# Fitting a minibinder to a mixed acidic and nonpolar surface on a NimA-like flavoprotein

The chemical problem at this site was to cover exposed nonpolar side chains while accommodating the charged groups around them. The target, a NimA-like FMN-containing nitroimidazole reductase from Curtobacterium (pyridoxamine 5'-phosphate oxidase superfamily), presented leucines, prolines and a tryptophan among acidic residues and a few arginines. The binder was a helical protein of 63 residues. All structures and effects on binding described here were predicted by computer, and none was measured.

Target sequence: MSPDELDGAESPVLRLTPDQCWTHLHRSRLGRIAMIRDGEVEILPVNYVSVDRSIHFATSSSVILAAVEAGVDVAFEVDEHDGWTAWSVIAHGLPERTDEEPPAGYEIRSLLPTPKLAHVRIVPTSITGRLFDQQPFEPATGTGS

Starting binder: LTEEEIERALLIAELAELAKELGSFQEIFDQFQKNNPGKDILFLEETFFAWSRAYMEYFRRNR

A model of the two together, with the target as the first chain:
């Protein structure tokens, strides 16, 4: 790569492959589900587990359960950072109720006496991810000089 | 040097070689990942940005 190709360049933002996206999702446990409801965007946090290219969580949220009943497509987003890198993954798909117990490591058990948590699974139809440098507080467009 | 520091230095040397032949950070990253299939994905990603940050800083400073 020559200096001319870097002239005016920003810190690289890399695209992740689907396999890399799933590897990142498997290592995390907190995400966000977004949907359109009555013309408004709703965003809610969920504790999830990912395995076998599926996203699993349990919820009593009336907003999420209404999306399941209506067959509404949702976006599911996870991002994390450490001292070197930051990544973001967005998956799209239909949320489905399931009787299938979530994989091991899911914190919610059938011992919850009163709240009936619905188990929800998302098998995405698309998954995309970005990977970028964890920079000291300056914007990604910052130029050192 | 620790084993991790040695491993990172060797990977950075590999990235420097890839940069001689490939035209973008994305191409370098993709080939770098393909060349190291048995290594931890986070370690490779961190190493890539350690290299790319130094690479860009060098050329910005020497324009």
């Amino acid at each position: 790569m020559s200096p001319d190709e870097l002239d005016g360049a920003e810190s690289p933002v890399l695209r992740l492959t689907p396999d890399q996206c799933w590897t990142h999702l498997h290592r995390s446990r907190l995400g966000r589900i977004a949907m359109i409801r009555d013309g408004e965007v709703e965003i809610l946090p969920v504790n999830y587990v990912s395995v076998d290219r599926s996203i699993h969580f349990a919820t009593s949220s009336s907003v999420i359960l209404a999306a399941v009943e209506a067959g509404v497509d949702v976006a599911f987003e996870v991002d994390e950072h450490d001292g070197w890198t930051a990544w973001s993954v967005i998956a799209h798909g239909l949320p489905e109720r399931t009787d299938e117990e979530p994989p091991a490591g899911y914190e919610i058990r059938s011992l919850l006496p009163t709240p009936k948590l619905a188990h929800v699974r998302i098998v995405p139809t698309s998954i995309t991810g970005r990977l970028f440098d964890q920079q000291p507080f300056e914007p990604a467009t910052g130029t050192g000089s | 040097l620790t084993e991790e520091e040695i491993e990172r230095a060797l990977l950075i040397a590999e990235l420097a070689e890839l940069a001689k032949e490939l035209g973008s950070f994305q191409e370098i990253f993709d080939q770098f990942q393909k060349n190291n299939p048995g290594k931890d994905i986070l370690f490779l990603e961190e190493t890539f940005f350690a290299w790319s940050r130094a690479y860009m800083e060098y050329f910005r400073r020497n324009r």

Each mutant was built on and compared with the baseline, meaning the best design up to that point.

## The edge beside the target's N-terminus

K20Y, in the binder's first helix, was predicted to be harmless, with no gain either. The lysine had only grazed target M1, and the tyrosine found no lasting contact. With so little to lose or pick up there, the exchange of a charge for a ring apparently mattered little, and the starting design remained the baseline.

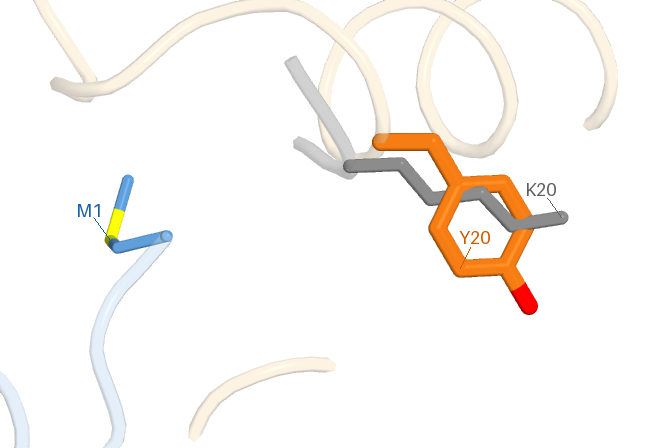
Binder edit K20Y is shown near target M1, with the old side chain in gray, the new one in orange and the target in blue. Throughout, dashed lines are the polar contacts of just the one model drawn; the text goes by what most predictions agree on, which may be fewer bonds.

## The third helix against the target's strands and helix

F49E was predicted to impair binding severely. Binder F49, in the third helix, had rested against target P12, L14, T85, L131, F132 and D133, spanning the N-terminal loop and the strands. The glutamate mutant could not be placed reliably on the target. A likely reason is that it put a negative charge into a largely nonpolar patch, right beside the carboxylate of target D133. The edit was dropped.

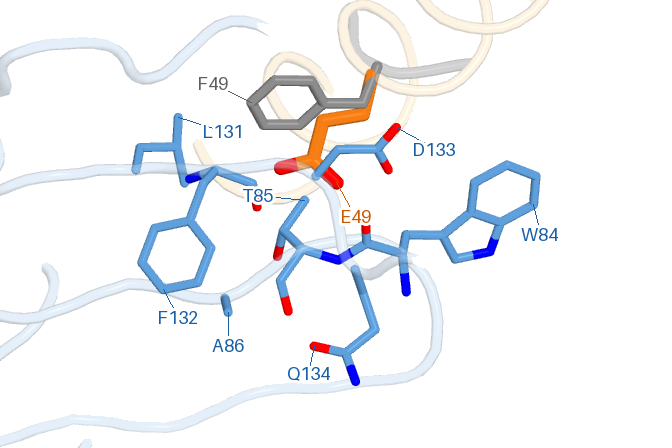
F49E is laid onto the earlier design's pose, with target W84, T85, L131, F132 and D133 among the residues drawn.

The E45Y mutant, one turn earlier on the same helix, was predicted to be harmful. Binder E45 had hydrogen-bonded to target H24 while lying against target L131, and with tyrosine there was no dependable binding pose. Glutamate offers a polar tip on a slim, flexible stem, a combination that a rigid ring probably could not reproduce. The baseline kept E45.

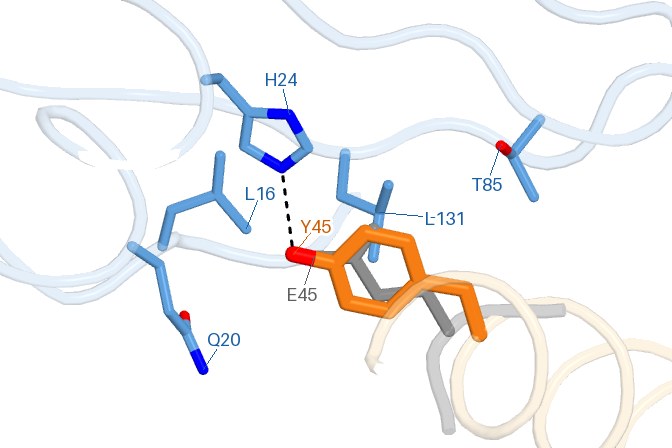
E45Y is shown with target L16, Q20, H24, T85 and L131.

Next door, E46Y was predicted to leave binding about the same. Binder E46 had touched target W84 while sitting close to the like charge of target D82. Tyrosine kept the tryptophan contact and removed that charge pairing, and binder I41 gained a contact with target H24. These changes looked favorable, so the contacts did not explain the lack of benefit. The edit was not carried forward.

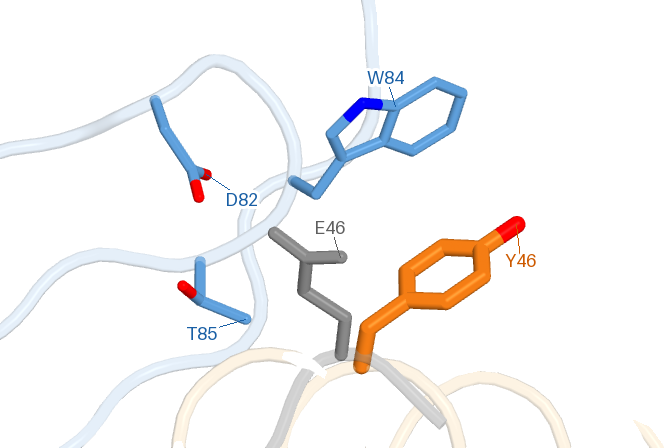
E46Y is shown beside target D82, W84 and T85.

L42F, near the start of the third helix, was predicted to improve binding. The leucine had reached only target R27, whereas the phenylalanine lay across T23, H24 and R27 on the target's helix. The salt bridge from binder D40 to target R27 was lost, but the broader coverage by a flat ring seems to have outweighed it. This mutant became the baseline.

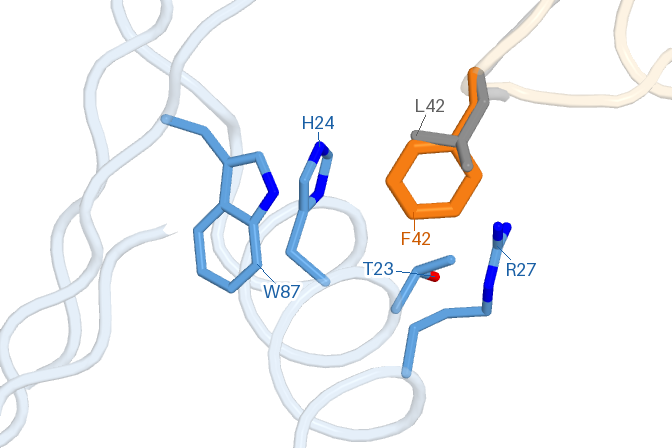
L42F is shown with target T23, H24, R27 and W87.

On that background, E46L was predicted to be very harmful. The binder shifted on the target, and residue 46 left target W84 and D82 to lie against target E77. Binder R53 lost a hydrogen bond to target Q135, and binder F59 lost contact with target P3. Since tyrosine had been tolerated, losing the charge was unlikely to be the whole cause. Leucine's branched shape or lack of a polar tip may have favored another placement. E46 stayed.

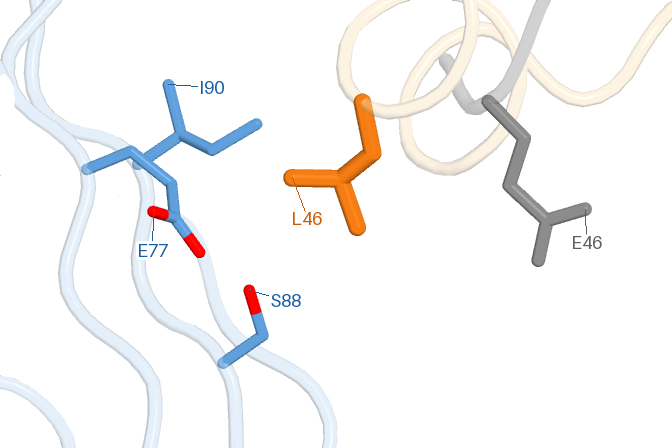
E46L is shown with the old binder laid onto the new pose, near target E77, S88 and I90.

The double edit F49I/A50I was predicted to be helpful. Binder I49 touched target W84, T85 and D133, giving up the phenylalanine's contacts with P12, L14, L131 and F132. Binder I50 settled against target W84, which the alanine had only brushed, while binder R53 lost its hydrogen bond and packing with target Q135. Better enclosure of the tryptophan is a plausible explanation, although neither edit was tested alone and the credit belongs to the pair. Both joined L42F in the baseline.

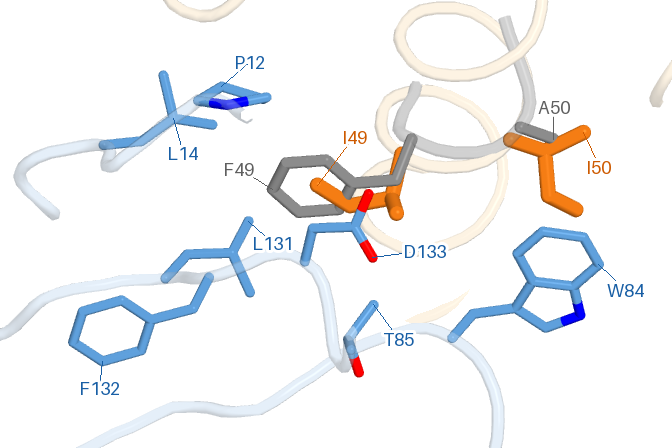
F49I/A50I is shown with target P12, L14, W84, T85, L131, F132 and D133.

## The two ends of the third helix

F59L, toward the binder's C-terminus, made no clear difference to predicted binding. The phenylalanine had touched target P3 and L6, and the leucine retained only L6. Binder R53 regained contact with target Q135, while binder R63 lost contact with target D7. A smaller nonpolar side chain appeared adequate at this edge, but the baseline kept F59.

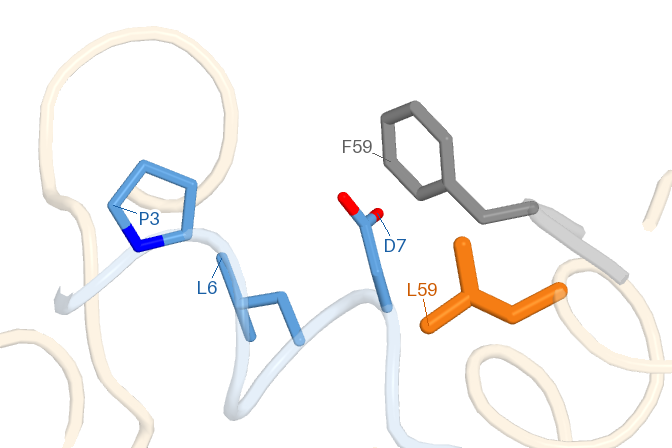
F59L is shown near target P3, L6 and D7.

At the other end of the helix, I41L was predicted to improve binding. Binder I41 had touched target Q20, T23 and H24, and leucine kept the first two. Around it, binder Q33 gained a hydrogen bond to target Q20, and binder E45 now lay against target H24. Binder F29 lost contact with target L16 and L131, as did binder R63 with target D7. Leucine and isoleucine are the same size, so the benefit probably came from moving the branch point and letting neighbors settle, perhaps aided by leucine's greater preference for helices. I41L was carried forward.

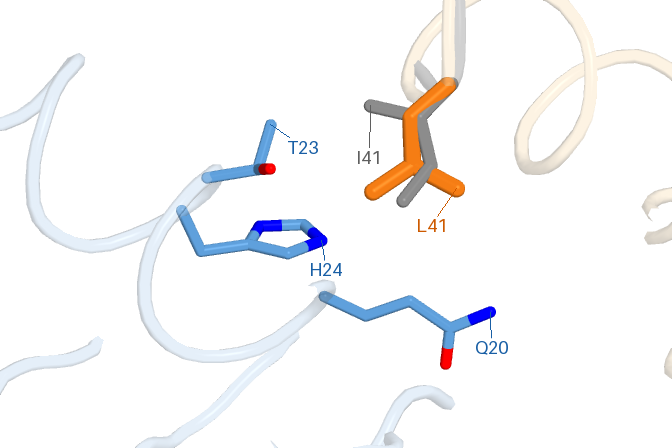
I41L is shown against target Q20, T23 and H24.

## The second helix and the loop leading into it

L22M was predicted to be harmless but no improvement. Binder L22, in the loop after the first helix, had made only glancing contact with target M1, and the methionine formed a backbone-to-backbone hydrogen bond with it. Such a bond does not require a particular side chain, and leucine had made it in the starting design. The baseline was unchanged.

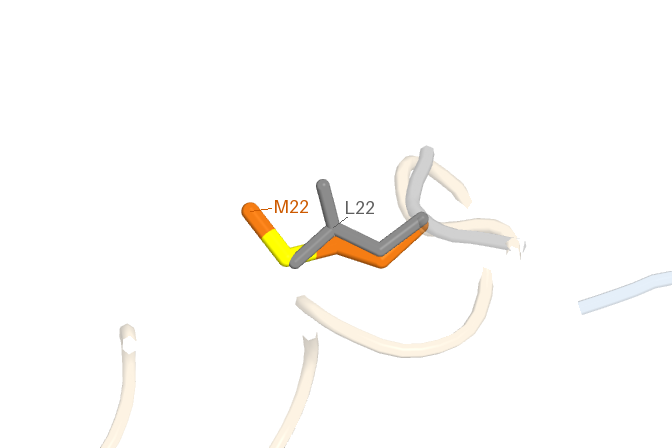
L22M is shown with no target residue close enough to be drawn.

Together, the edits S24A/F59L were predicted to impair binding greatly. Binder S24 had scarcely reached target M1, and binder F59 had rested on target P3. The mutant had no trustworthy pose. F59L alone had been tolerated on an earlier baseline, which casts suspicion on S24A or on the combination. A serine just ahead of a helix often caps it through its hydroxyl, which alanine cannot do, but that role was only an inference here. Neither edit was kept.

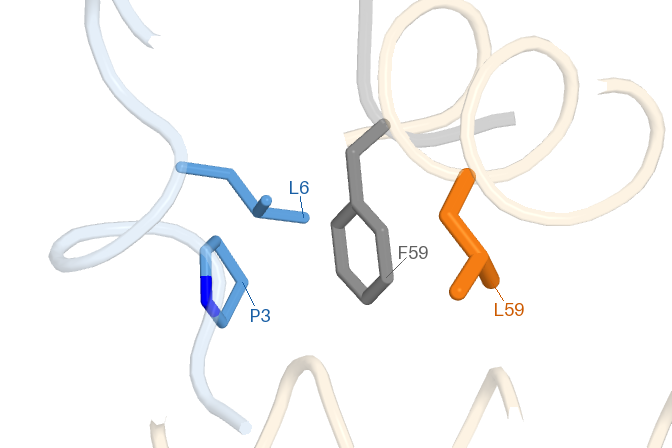
The F59L edit of S24A/F59L is laid onto the earlier design's pose, beside target P3 and L6.

Q26W/F42H was predicted to be strongly harmful. Binder Q26, in the second helix, had lain along target L14 and R15 and hydrogen-bonded to the R15 backbone, while binder F42 had covered target T23, H24 and R27. No convincing complex emerged with both replaced. Tryptophan may have been too bulky to preserve the backbone bond, and histidine is smaller and more polar than phenylalanine. The damage could not be assigned to either edit, and both were discarded.

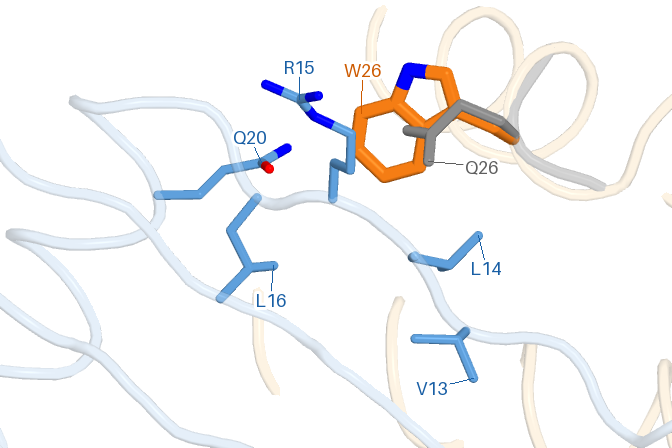
The Q26W edit of Q26W/F42H is laid onto the earlier design's pose, with target V13, L14, R15, L16 and Q20.

## Polar contacts along the third helix

R53P was predicted to impair binding severely. Binder R53 had leaned on target W84 and formed a salt bridge with target D133, and the proline mutant had no reliable placement. Proline removes both the reach and the positive charge, and it lacks the backbone NH needed within a helix. Lost contacts and a distorted helix could therefore both have contributed. The arginine was retained.

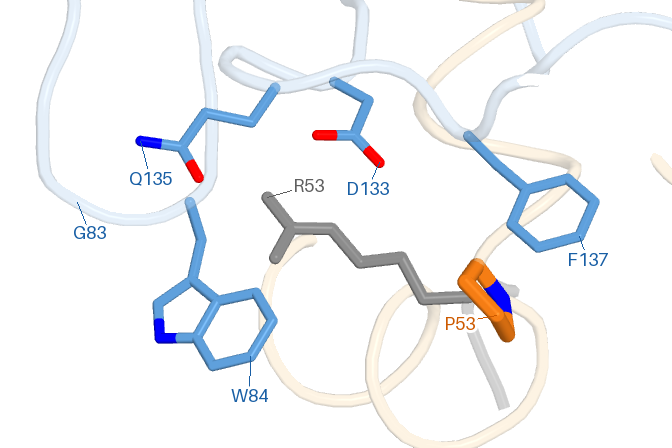
R53P is laid onto the earlier design's pose, near target G83, W84, D133, Q135 and F137.

For M56Q, the prediction was essentially no change in binding. Binder M56 had lain against target A9, E10 and S11. Glutamine instead touched target G8 and hydrogen-bonded to S11 and to the backbones of G8 and E10. Elsewhere, binder I28 and W51 gained contact with target L6, and binder R53 bonded to the backbone of target Q135. Against that, binder A19 and Y55 lost their hydrogen bonds to target M1, and binder E45 lost its packing against target H24. The trades seem to have cancelled, especially as new polar contacts must repay the cost of shedding water. M56 stayed in the baseline.

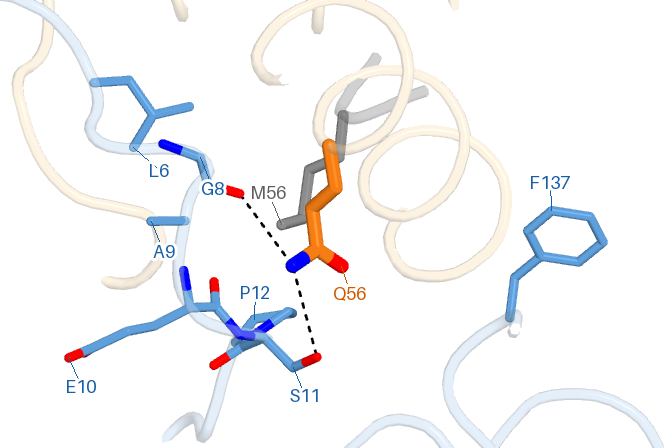
M56Q is shown with target L6, G8, A9, E10, S11, P12 and F137.

E57V was predicted to be very harmful. Binder E57 had no persistent contact with the target, yet the valine mutant could not be positioned with confidence, so the contacts did not explain the result. Valine's poor fit to helices or the loss of a surface charge might have affected the binder itself. The edit was rejected.

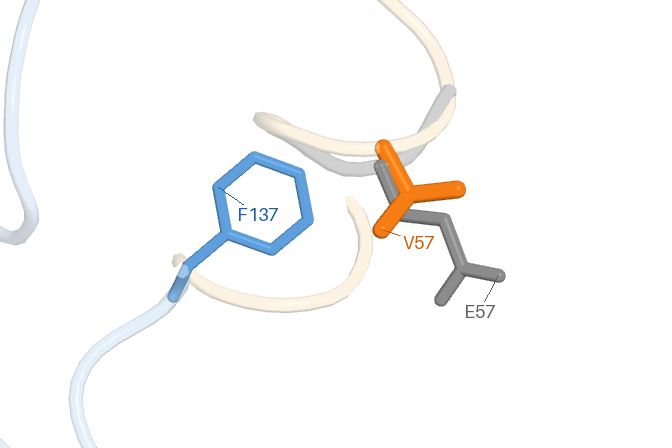
E57V is laid onto the earlier design's pose, with target F137 drawn.

The pair E45I/F59M was predicted to impair binding by a large margin. Binder I45 still touched target L131 but lost both the hydrogen bond and the packing with target H24, whereas binder M59 preserved the contact with target P3. Binder E46 gained a hydrogen bond to target W84 and was no longer close to target D82, while binder S52 and Y55 lost packing against target P12 and M1, respectively. Losing the histidine interaction is the most obvious suspect, though neither edit was isolated. The baseline stood.

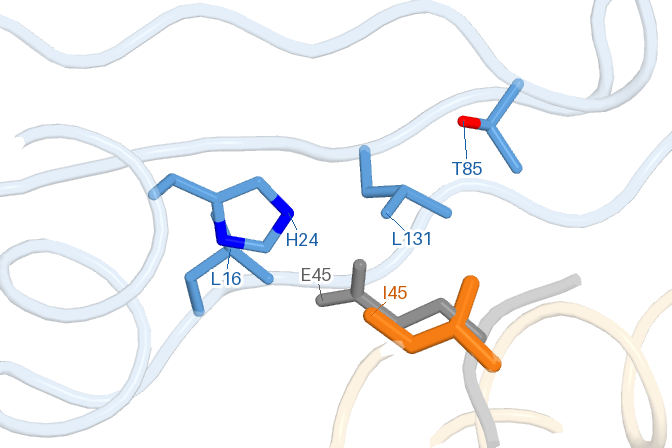
The E45I edit of E45I/F59M is shown with target L16, H24, T85 and L131.

E45Y, made this time on the baseline carrying I41L/L42F/F49I/A50I, was predicted to be severely harmful. The tyrosine touched target L14, L16, H24 and L131, a wider patch than glutamate had covered, but it made no hydrogen bond to H24. Extra nonpolar contact apparently could not replace that polar interaction, a reading consistent with every mutant that changed binder position 45. The glutamate was kept.

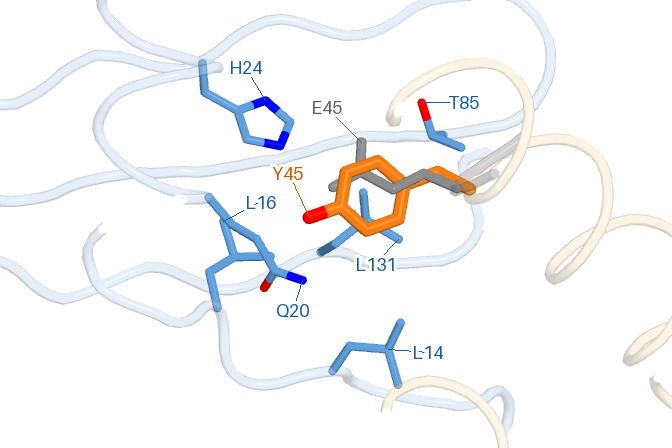
E45Y is shown with target L14, L16, Q20, H24, T85 and L131.

## The interface as a whole

The best design overall carried I41L/L42F/F49I/A50I. It was predicted to bind far better than the starting binder, and its interface was modelled with confidence.

Final binder: LTEEEIERALLIAELAELAKELGSFQEIFDQFQKNNPGKDLFFLEETFIIWSRAYMEYFRRNR

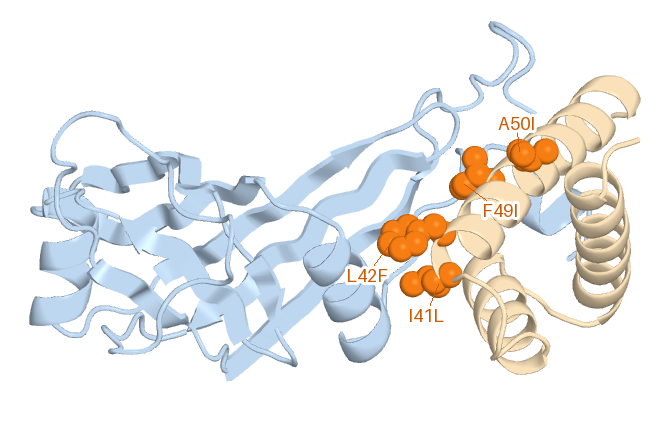
The whole final complex is shown with the target in pale blue, the binder in pale orange and the side chains that differ from the start as orange spheres.

The predictions favored an interface carried mainly by the binder's third helix. Against the target's helix, they preferred leucine at binder position 41 and phenylalanine at 42. Around target W84, they preferred isoleucines at 49 and 50, taken as a pair. Alongside this nonpolar packing, they favored keeping binder E45 for its hydrogen bond to target H24 and binder R53 for its salt bridge with target D133.

The target's N-terminal stretch was covered by binder residues including F25, Q26, F29, F48, Y55, M56 and F59, several of which were never varied. Single edits at binder positions 20, 22, 56 and 59 were tolerated without predicted gain.

The predictions argued against a negative charge at binder position 49, tyrosine at 45, leucine at 46, proline at 53 and valine at 57, as well as the pairs S24A/F59L, Q26W/F42H and E45I/F59M. Overall, they favored well-shaped nonpolar side chains on the target's helix and tryptophan, with the neighboring polar partners left in place.